# Antibody substitutions against ribosomal protein bL33m

The target is large ribosomal subunit protein bL33m.

Target sequence: MFLTTVNLAAKAKSKYILVQLVSAAGTGYTANRVRLRLAEKLVMLKHDPIVNKHVLFHEKKKIRSV

Starting Fv, with heavy (HC) and light (LC) chains each numbered sequentially: VH: EVKLLESGGGLVQPGGSLKLSCAASGFTFEAYSMNWVRQAPGKGLEWIGEIKPDGSTINYTPSLKDKFIISRDNAKNTLYLQMIKVRSEDTALYYCVREKGYGLPADSWGQGTLVTVSA VL: QAVVTQESALTTSPGETVTLTCRSSTGAITDAHSANWVQEKPDHLFTGLIGGTSYRFPGVPARFSGSLIGDKAALTITGAQTEDEAIYFCALDYGNTLVFGGGTKLTVL

Folding the sequences together gives this model.
């Protein structure tokens, strides 16, 4: 399969981007998420295994278009 | 600016049905989970349920599961609440509420639409 | 099933620091409960303040802060203002179910 989604790239620039989320616990732990390009920057509650707690993760940077 | 506008409330007889709508604007609606919350006269807030961005998962307060159907139309930027066999205790203001992200279920609220169930 | 309990009413004065609390019938509140705080002003004007225990939503004044204190979630208003007179609801996430507290009426005199 050349694409993970049905041929959306063939019509325009990608609707989705891959972004890096960073733990607010300051552990350096990160997680990646796909979001719509036009959506707001992500913030979410997620488990950080380094501190073994649910903490906020904030979007830090775009990794690539998907 | 995020705007949420509920509509479709009104007077309904017990045992009747009613479908509420929430028109969303000012944000990319299809990217966000959405919630319904109600407030009966003189009472606090009761969470009804949530629907994920793509409509794939719908969670309800267990006691309300058979009373409501949440749906969304992302092409129309609209959230829906189907009310089934309403009772007098379903009289309330019904609010459309945006979830900013997981764990952040109530950042933006609509003005509410009033449903009155009266014989 | 779970019951979320808040003070019925609190009174403060402009400039004072006041703390509203939120308790779960199931035991100690943790970050996994993702405590959320919502303000209701007349007439039924709802504004999200805090989510995820301590995340202040954009546009919410810095005087509002959220935390865990002992077994409870807390909303602290540092330097209360007269416009902060409102009803404040907390909500806790129990997995697939969100449960609101009964709300605290804050009077600022």

Every structure and effect described here comes from a computed prediction rather than a measurement.

## Trial 1: HC p.Lys100Ser + p.Leu104Val

Problem: HC Lys100 forms a salt bridge with target Glu40 and, like HC Leu104, lies against target Val43. How does shortening both compare with the template, the best design so far?

Solution: The variant underperforms in silico and has no reliable pose. Lost charge pairing or reduced nonpolar contact could be responsible.

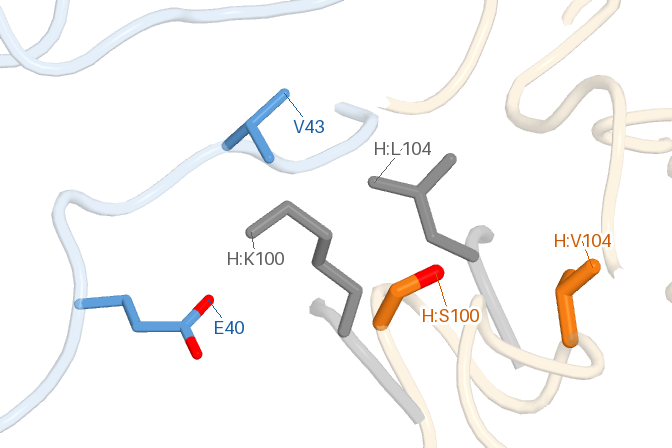
HC p.Lys100Ser + p.Leu104Val overlaid on the template's pose near target Glu40 and Val43, with old side chains gray, new ones orange and target residues blue. Only one of the repeated predictions is pictured each time, with dashes for its possible hydrogen bonds; a bond that most other predictions lack is treated as absent in the text.

## Trial 2: HC p.Ala31Gly

Problem: HC Ala31 grazes target Leu36 and Ala39. Does its methyl group matter?

Solution: Predicted affinity is essentially unchanged, and the template stays. Gly31 still brushes Leu36, while HC Tyr32 gains contact with Ala39, so the methyl seems dispensable.

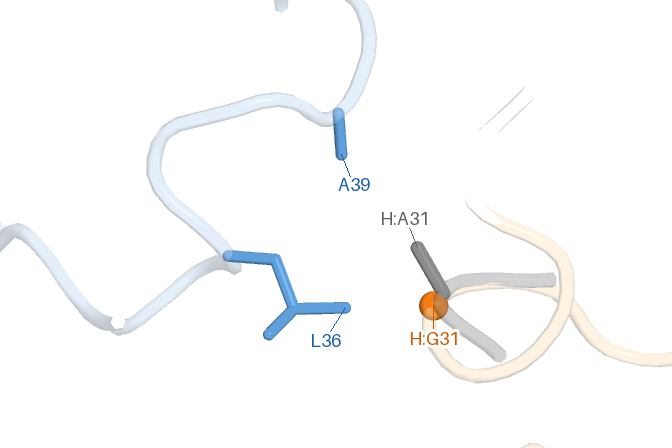
HC p.Ala31Gly beside target Leu36 and Ala39.

## Trial 3: HC p.Thr28Lys

Problem: HC Thr28 hydrogen-bonds to the backbone of target Leu38. What does lysine do here?

Solution: Predicted affinity falls, and the binder's placement becomes uncertain. A long, charged side chain may suit this nonpolar stretch of loop poorly.

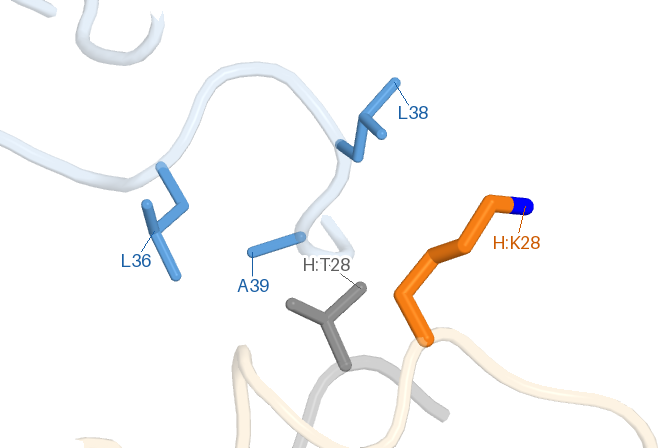
HC p.Thr28Lys with target Leu36, Leu38 and Ala39.

## Trial 4: LC p.Ala32His + p.Tyr55Leu

Problem: LC Ala32 rests against target His54, and LC Tyr55 covers target Val43, Leu56 and His58. What follows from enlarging one and shrinking the other?

Solution: The predicted effect is strongly negative, with no dependable pose. Histidine may crowd its site, or leucine may cover less strand surface than the aromatic ring.

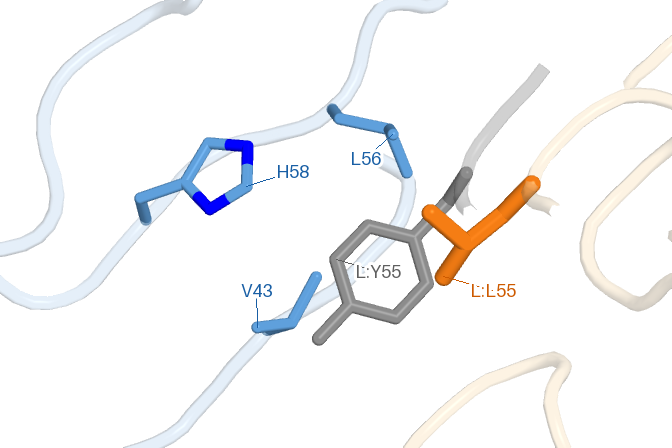
LC p.Tyr55Leu with target Val43, Leu56 and His58.

## Trial 5: HC p.Thr28Met + p.Leu104Tyr

Problem: HC Thr28 bonds to the target's Leu38 backbone, and HC Leu104 meets target Val43. How do larger residues fare?

Solution: The pair is computed to be highly unfavorable. No trustworthy pose emerges, and added bulk at either position could be the cause.

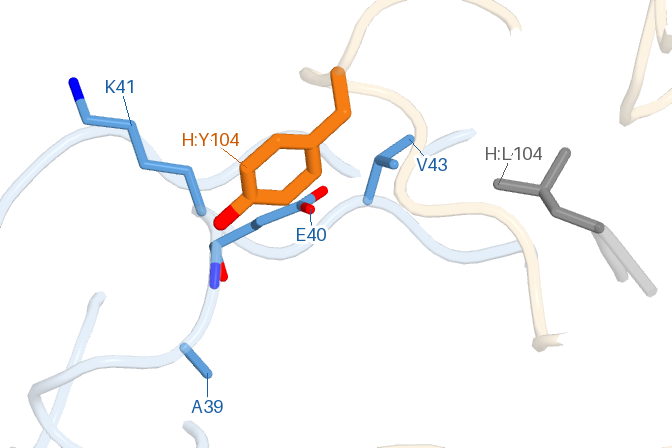
HC p.Leu104Tyr overlaid on the template's pose near target Ala39, Glu40, Lys41 and Val43.

## Trial 6: HC p.Thr28Val

Problem: Valine resembles HC Thr28 in shape but cannot make its hydrogen bond to target Leu38. What is the effect?

Solution: Predicted affinity rises, and this variant becomes the template. Val28 nestles against target Leu38 and Ala39, suggesting that compact hydrophobic contact is worth more here than the hydrogen bond.

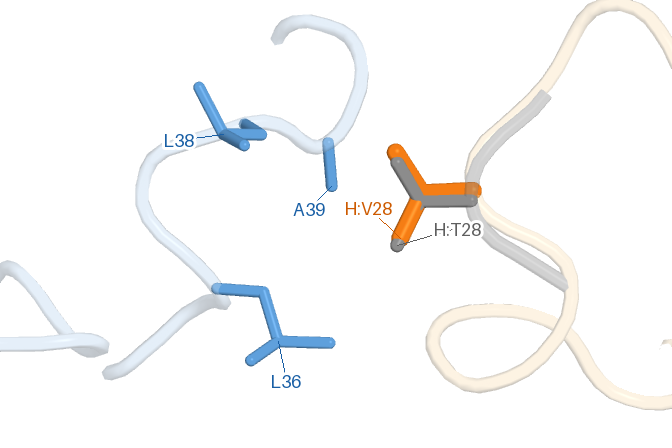
HC p.Thr28Val beside target Leu36, Leu38 and Ala39.

## Trial 7: HC p.Tyr32Phe + LC p.Ser34Gly

Problem: HC Tyr32 lies against target Glu40 and hydrogen-bonds to its backbone, while LC Ser34 skims target Leu45. What happens without their hydroxyls?

Solution: The variant underperforms in silico. It adopts another pose, with Phe32 just reaching target Met44 and Gly34 just reaching target His54. The tyrosine's hydrogen bond may help position the binder, though neither substitution is tested alone.

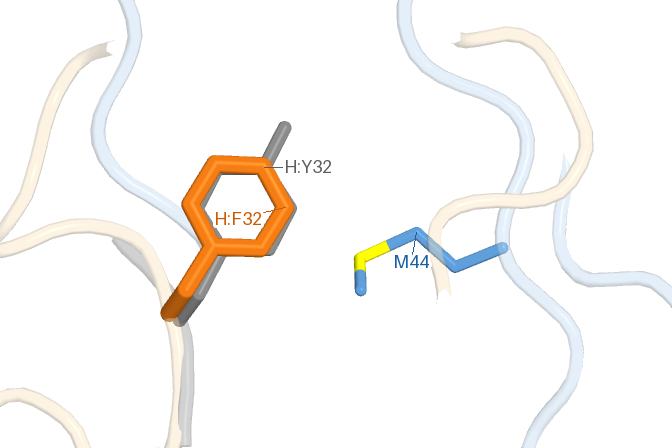
HC p.Tyr32Phe near target Met44, with the old binder overlaid on the new pose.

## Trial 8: LC p.Ala32Met + p.Gly52Thr

Problem: LC Ala32 contacts target His54, and LC Gly52 lightly touches target Leu56. What does enlarging both do?

Solution: Predicted affinity falls sharply, and the pose is unresolved. Space along these strands may be tight, as trial 4 also hints, although both trials change two residues.

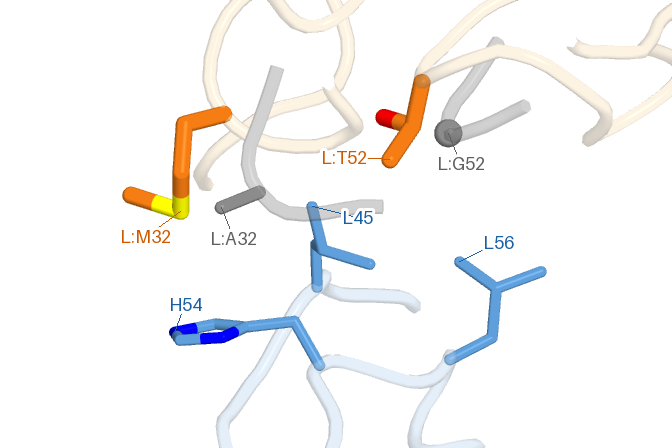
LC p.Ala32Met + p.Gly52Thr with target Leu45, His54 and Leu56.

## Trial 9: HC p.Gly101Arg + LC p.Tyr55Gly

Problem: HC Gly101 grazes target Val43, and LC Tyr55 spans target Val43, Leu56 and His58. How does shifting bulk between them fare?

Solution: The predicted effect is strongly negative, leaving no credible pose. Removing the ring probably uncovers a largely nonpolar patch, and arginine may also fit badly beside Val43.

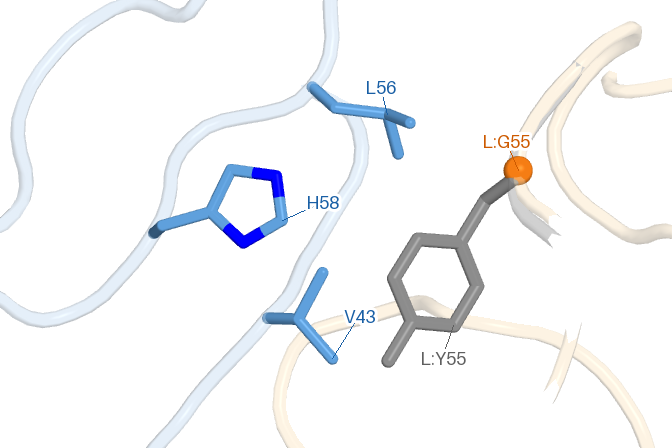
LC p.Tyr55Gly overlaid on the template's pose near target Val43, Leu56 and His58.

## Trial 10: HC p.Ala31Gly + LC p.Tyr94Ser

Problem: HC Ala31 brushes target Leu36 and Ala39, while LC Tyr94 has no consistent target contact. What comes of trimming both?

Solution: The variant outperforms in silico by a wide margin and becomes the template. Gly31 skims Leu36, and Ser94 makes no lasting contact. HC Tyr32 gains target Ala39 and HC Tyr102 gains target Met44, while HC Val28 loses Ala39 and LC Ala32 loses target His54. Gly31 alone was neutral on an earlier template, so Ser94 or the combination may act indirectly; the contacts do not explain the size of the gain.

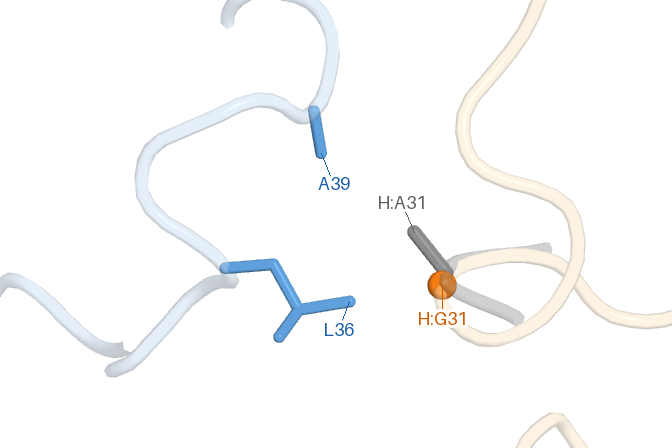
HC p.Ala31Gly next to target Leu36 and Ala39.

## Trial 11: HC p.Glu30Ala + p.Tyr102Leu

Problem: HC Glu30 pairs with target Lys15 and leans on target Leu36. HC Tyr102 contacts target Met44 and shares a backbone hydrogen bond with target Leu45. How do smaller nonpolar residues compare?

Solution: Predicted affinity falls steeply, with no convincing pose. Alanine cannot form the salt bridge, and leucine, though able to bond through its backbone, may pack less well than tyrosine.

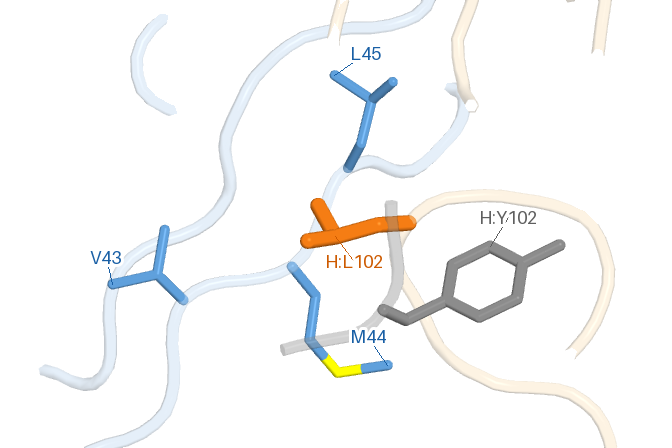
HC p.Tyr102Leu with target Val43, Met44 and Leu45.

## Trial 12: LC p.Asp31Asn

Problem: In the template, LC Asp31 sits against target Lys53 and His54, hydrogen-bonding to the histidine's side chain and backbone. What does a neutral amide do?

Solution: This substitution is computed to be highly unfavorable. Asn31 only grazes target Leu45, Lys53 and His54. The carboxylate probably matters both as a hydrogen-bond acceptor and as a negative charge near lysine.

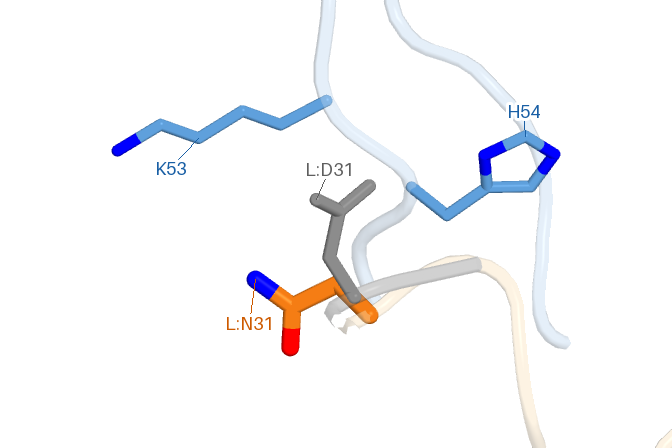
LC p.Asp31Asn beside target Lys53 and His54.

## Trial 13: HC p.Gly103Pro + p.Pro105Phe + LC p.Gly95Asp

Problem: HC Gly103 skims target Leu45, while HC Pro105 and LC Gly95 make no consistent target contact. What does remodelling these CDR3 loops do?

Solution: The predicted effect is positive, and all three substitutions enter the template. Phe105 settles against target Val43, Met44 and Leu56, Pro103 still skims Leu45, and Asp95 has no stable contact. HC Lys100 gains a hydrogen bond to the target's Lys41 backbone, and HC Tyr102 a backbone-to-backbone bond with Val43. LC Ala32 regains target His54, while HC Leu104 leaves Val43. New aromatic packing and a stiffer loop may both help, but neither is isolated.

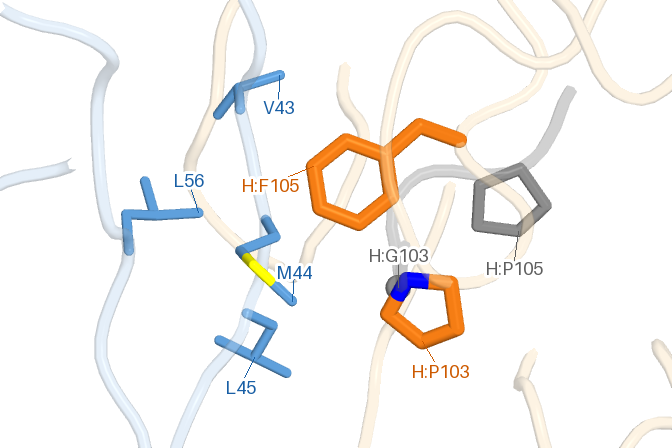
HC p.Gly103Pro + p.Pro105Phe with target Val43, Met44, Leu45 and Leu56.

## Trial 14: HC p.Arg98Pro

Problem: HC Arg98, at the base of CDR-H3, forms a salt bridge with target Glu40. How does proline compare?

Solution: The variant badly underperforms in silico, and its pose is uncertain. Proline removes the charge and may also distort the loop's base.

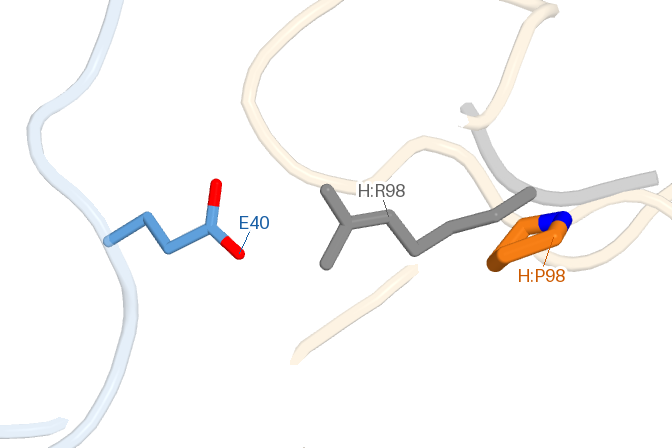
HC p.Arg98Pro overlaid on the template's pose near target Glu40.

## Trial 15: HC p.Phe105Gly + LC p.Asp31Glu

Problem: HC Phe105 covers target Val43, Met44 and Leu56. LC Asp31 contacts target Lys53 and hydrogen-bonds to target His54. What follows from removing the ring and lengthening the acid?

Solution: Predicted affinity falls markedly, with no reliable pose. Glycine gives up hydrophobic packing, and glutamate may overshoot aspartate's partners; either could account for the loss.

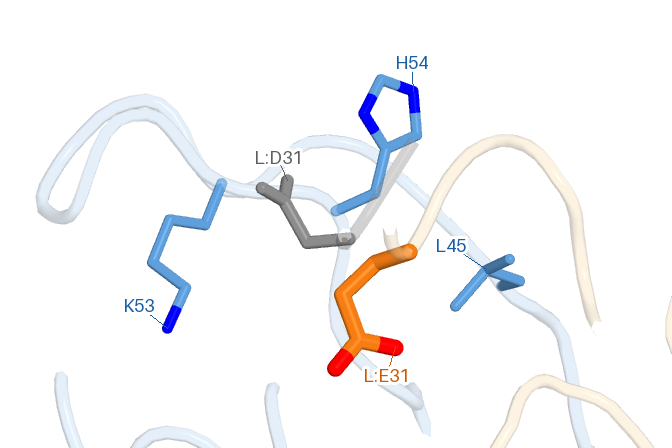
LC p.Asp31Glu with target Leu45, Lys53 and His54.

## The resulting design

The best design is the template from trial 13, which far outperforms the start in silico and has a confidently predicted interface. It carries HC p.Thr28Val + p.Ala31Gly + p.Gly103Pro + p.Pro105Phe and LC p.Tyr94Ser + p.Gly95Asp.

Final sequence: VH: EVKLLESGGGLVQPGGSLKLSCAASGFVFEGYSMNWVRQAPGKGLEWIGEIKPDGSTINYTPSLKDKFIISRDNAKNTLYLQMIKVRSEDTALYYCVREKGYPLFADSWGQGTLVTVSA VL: QAVVTQESALTTSPGETVTLTCRSSTGAITDAHSANWVQEKPDHLFTGLIGGTSYRFPGVPARFSGSLIGDKAALTITGAQTEDEAIYFCALDSDNTLVFGGGTKLTVL

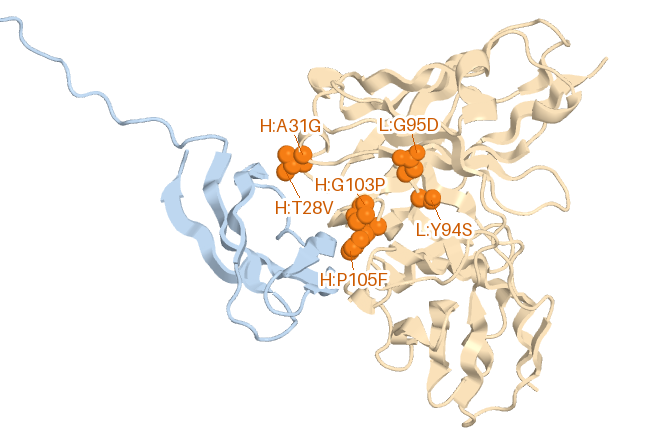
The final complex, with the target pale blue, the binder pale orange and side chains that differ from the start as orange spheres.

## What this target wants from a binder

Along the target's loops, the predictions favor a compact hydrophobic residue at HC 28 against Leu38, an acid at HC 30 for Lys15, and tyrosine at HC 32 against Ala39 and Glu40. HC Arg98 and Lys100 supply positive charge for target Glu40.

On the strands, they favor aromatics at HC 102, HC 105 and LC 55, together covering target Val43, Met44, Leu56 and His58, with HC 102 also bonding to the backbone of target Val43 and Leu45. Target Lys53 and His54 are best matched by aspartate at LC 31, with a small neighbor at LC 32.

Single substitutions argue against lysine at HC 28, proline at HC 98 and asparagine at LC 31. Combined substitutions suggest, less firmly, avoiding removal of the aromatic rings or the other charged contacts, and avoiding extra bulk at HC 101, HC 104, LC 32 and LC 52.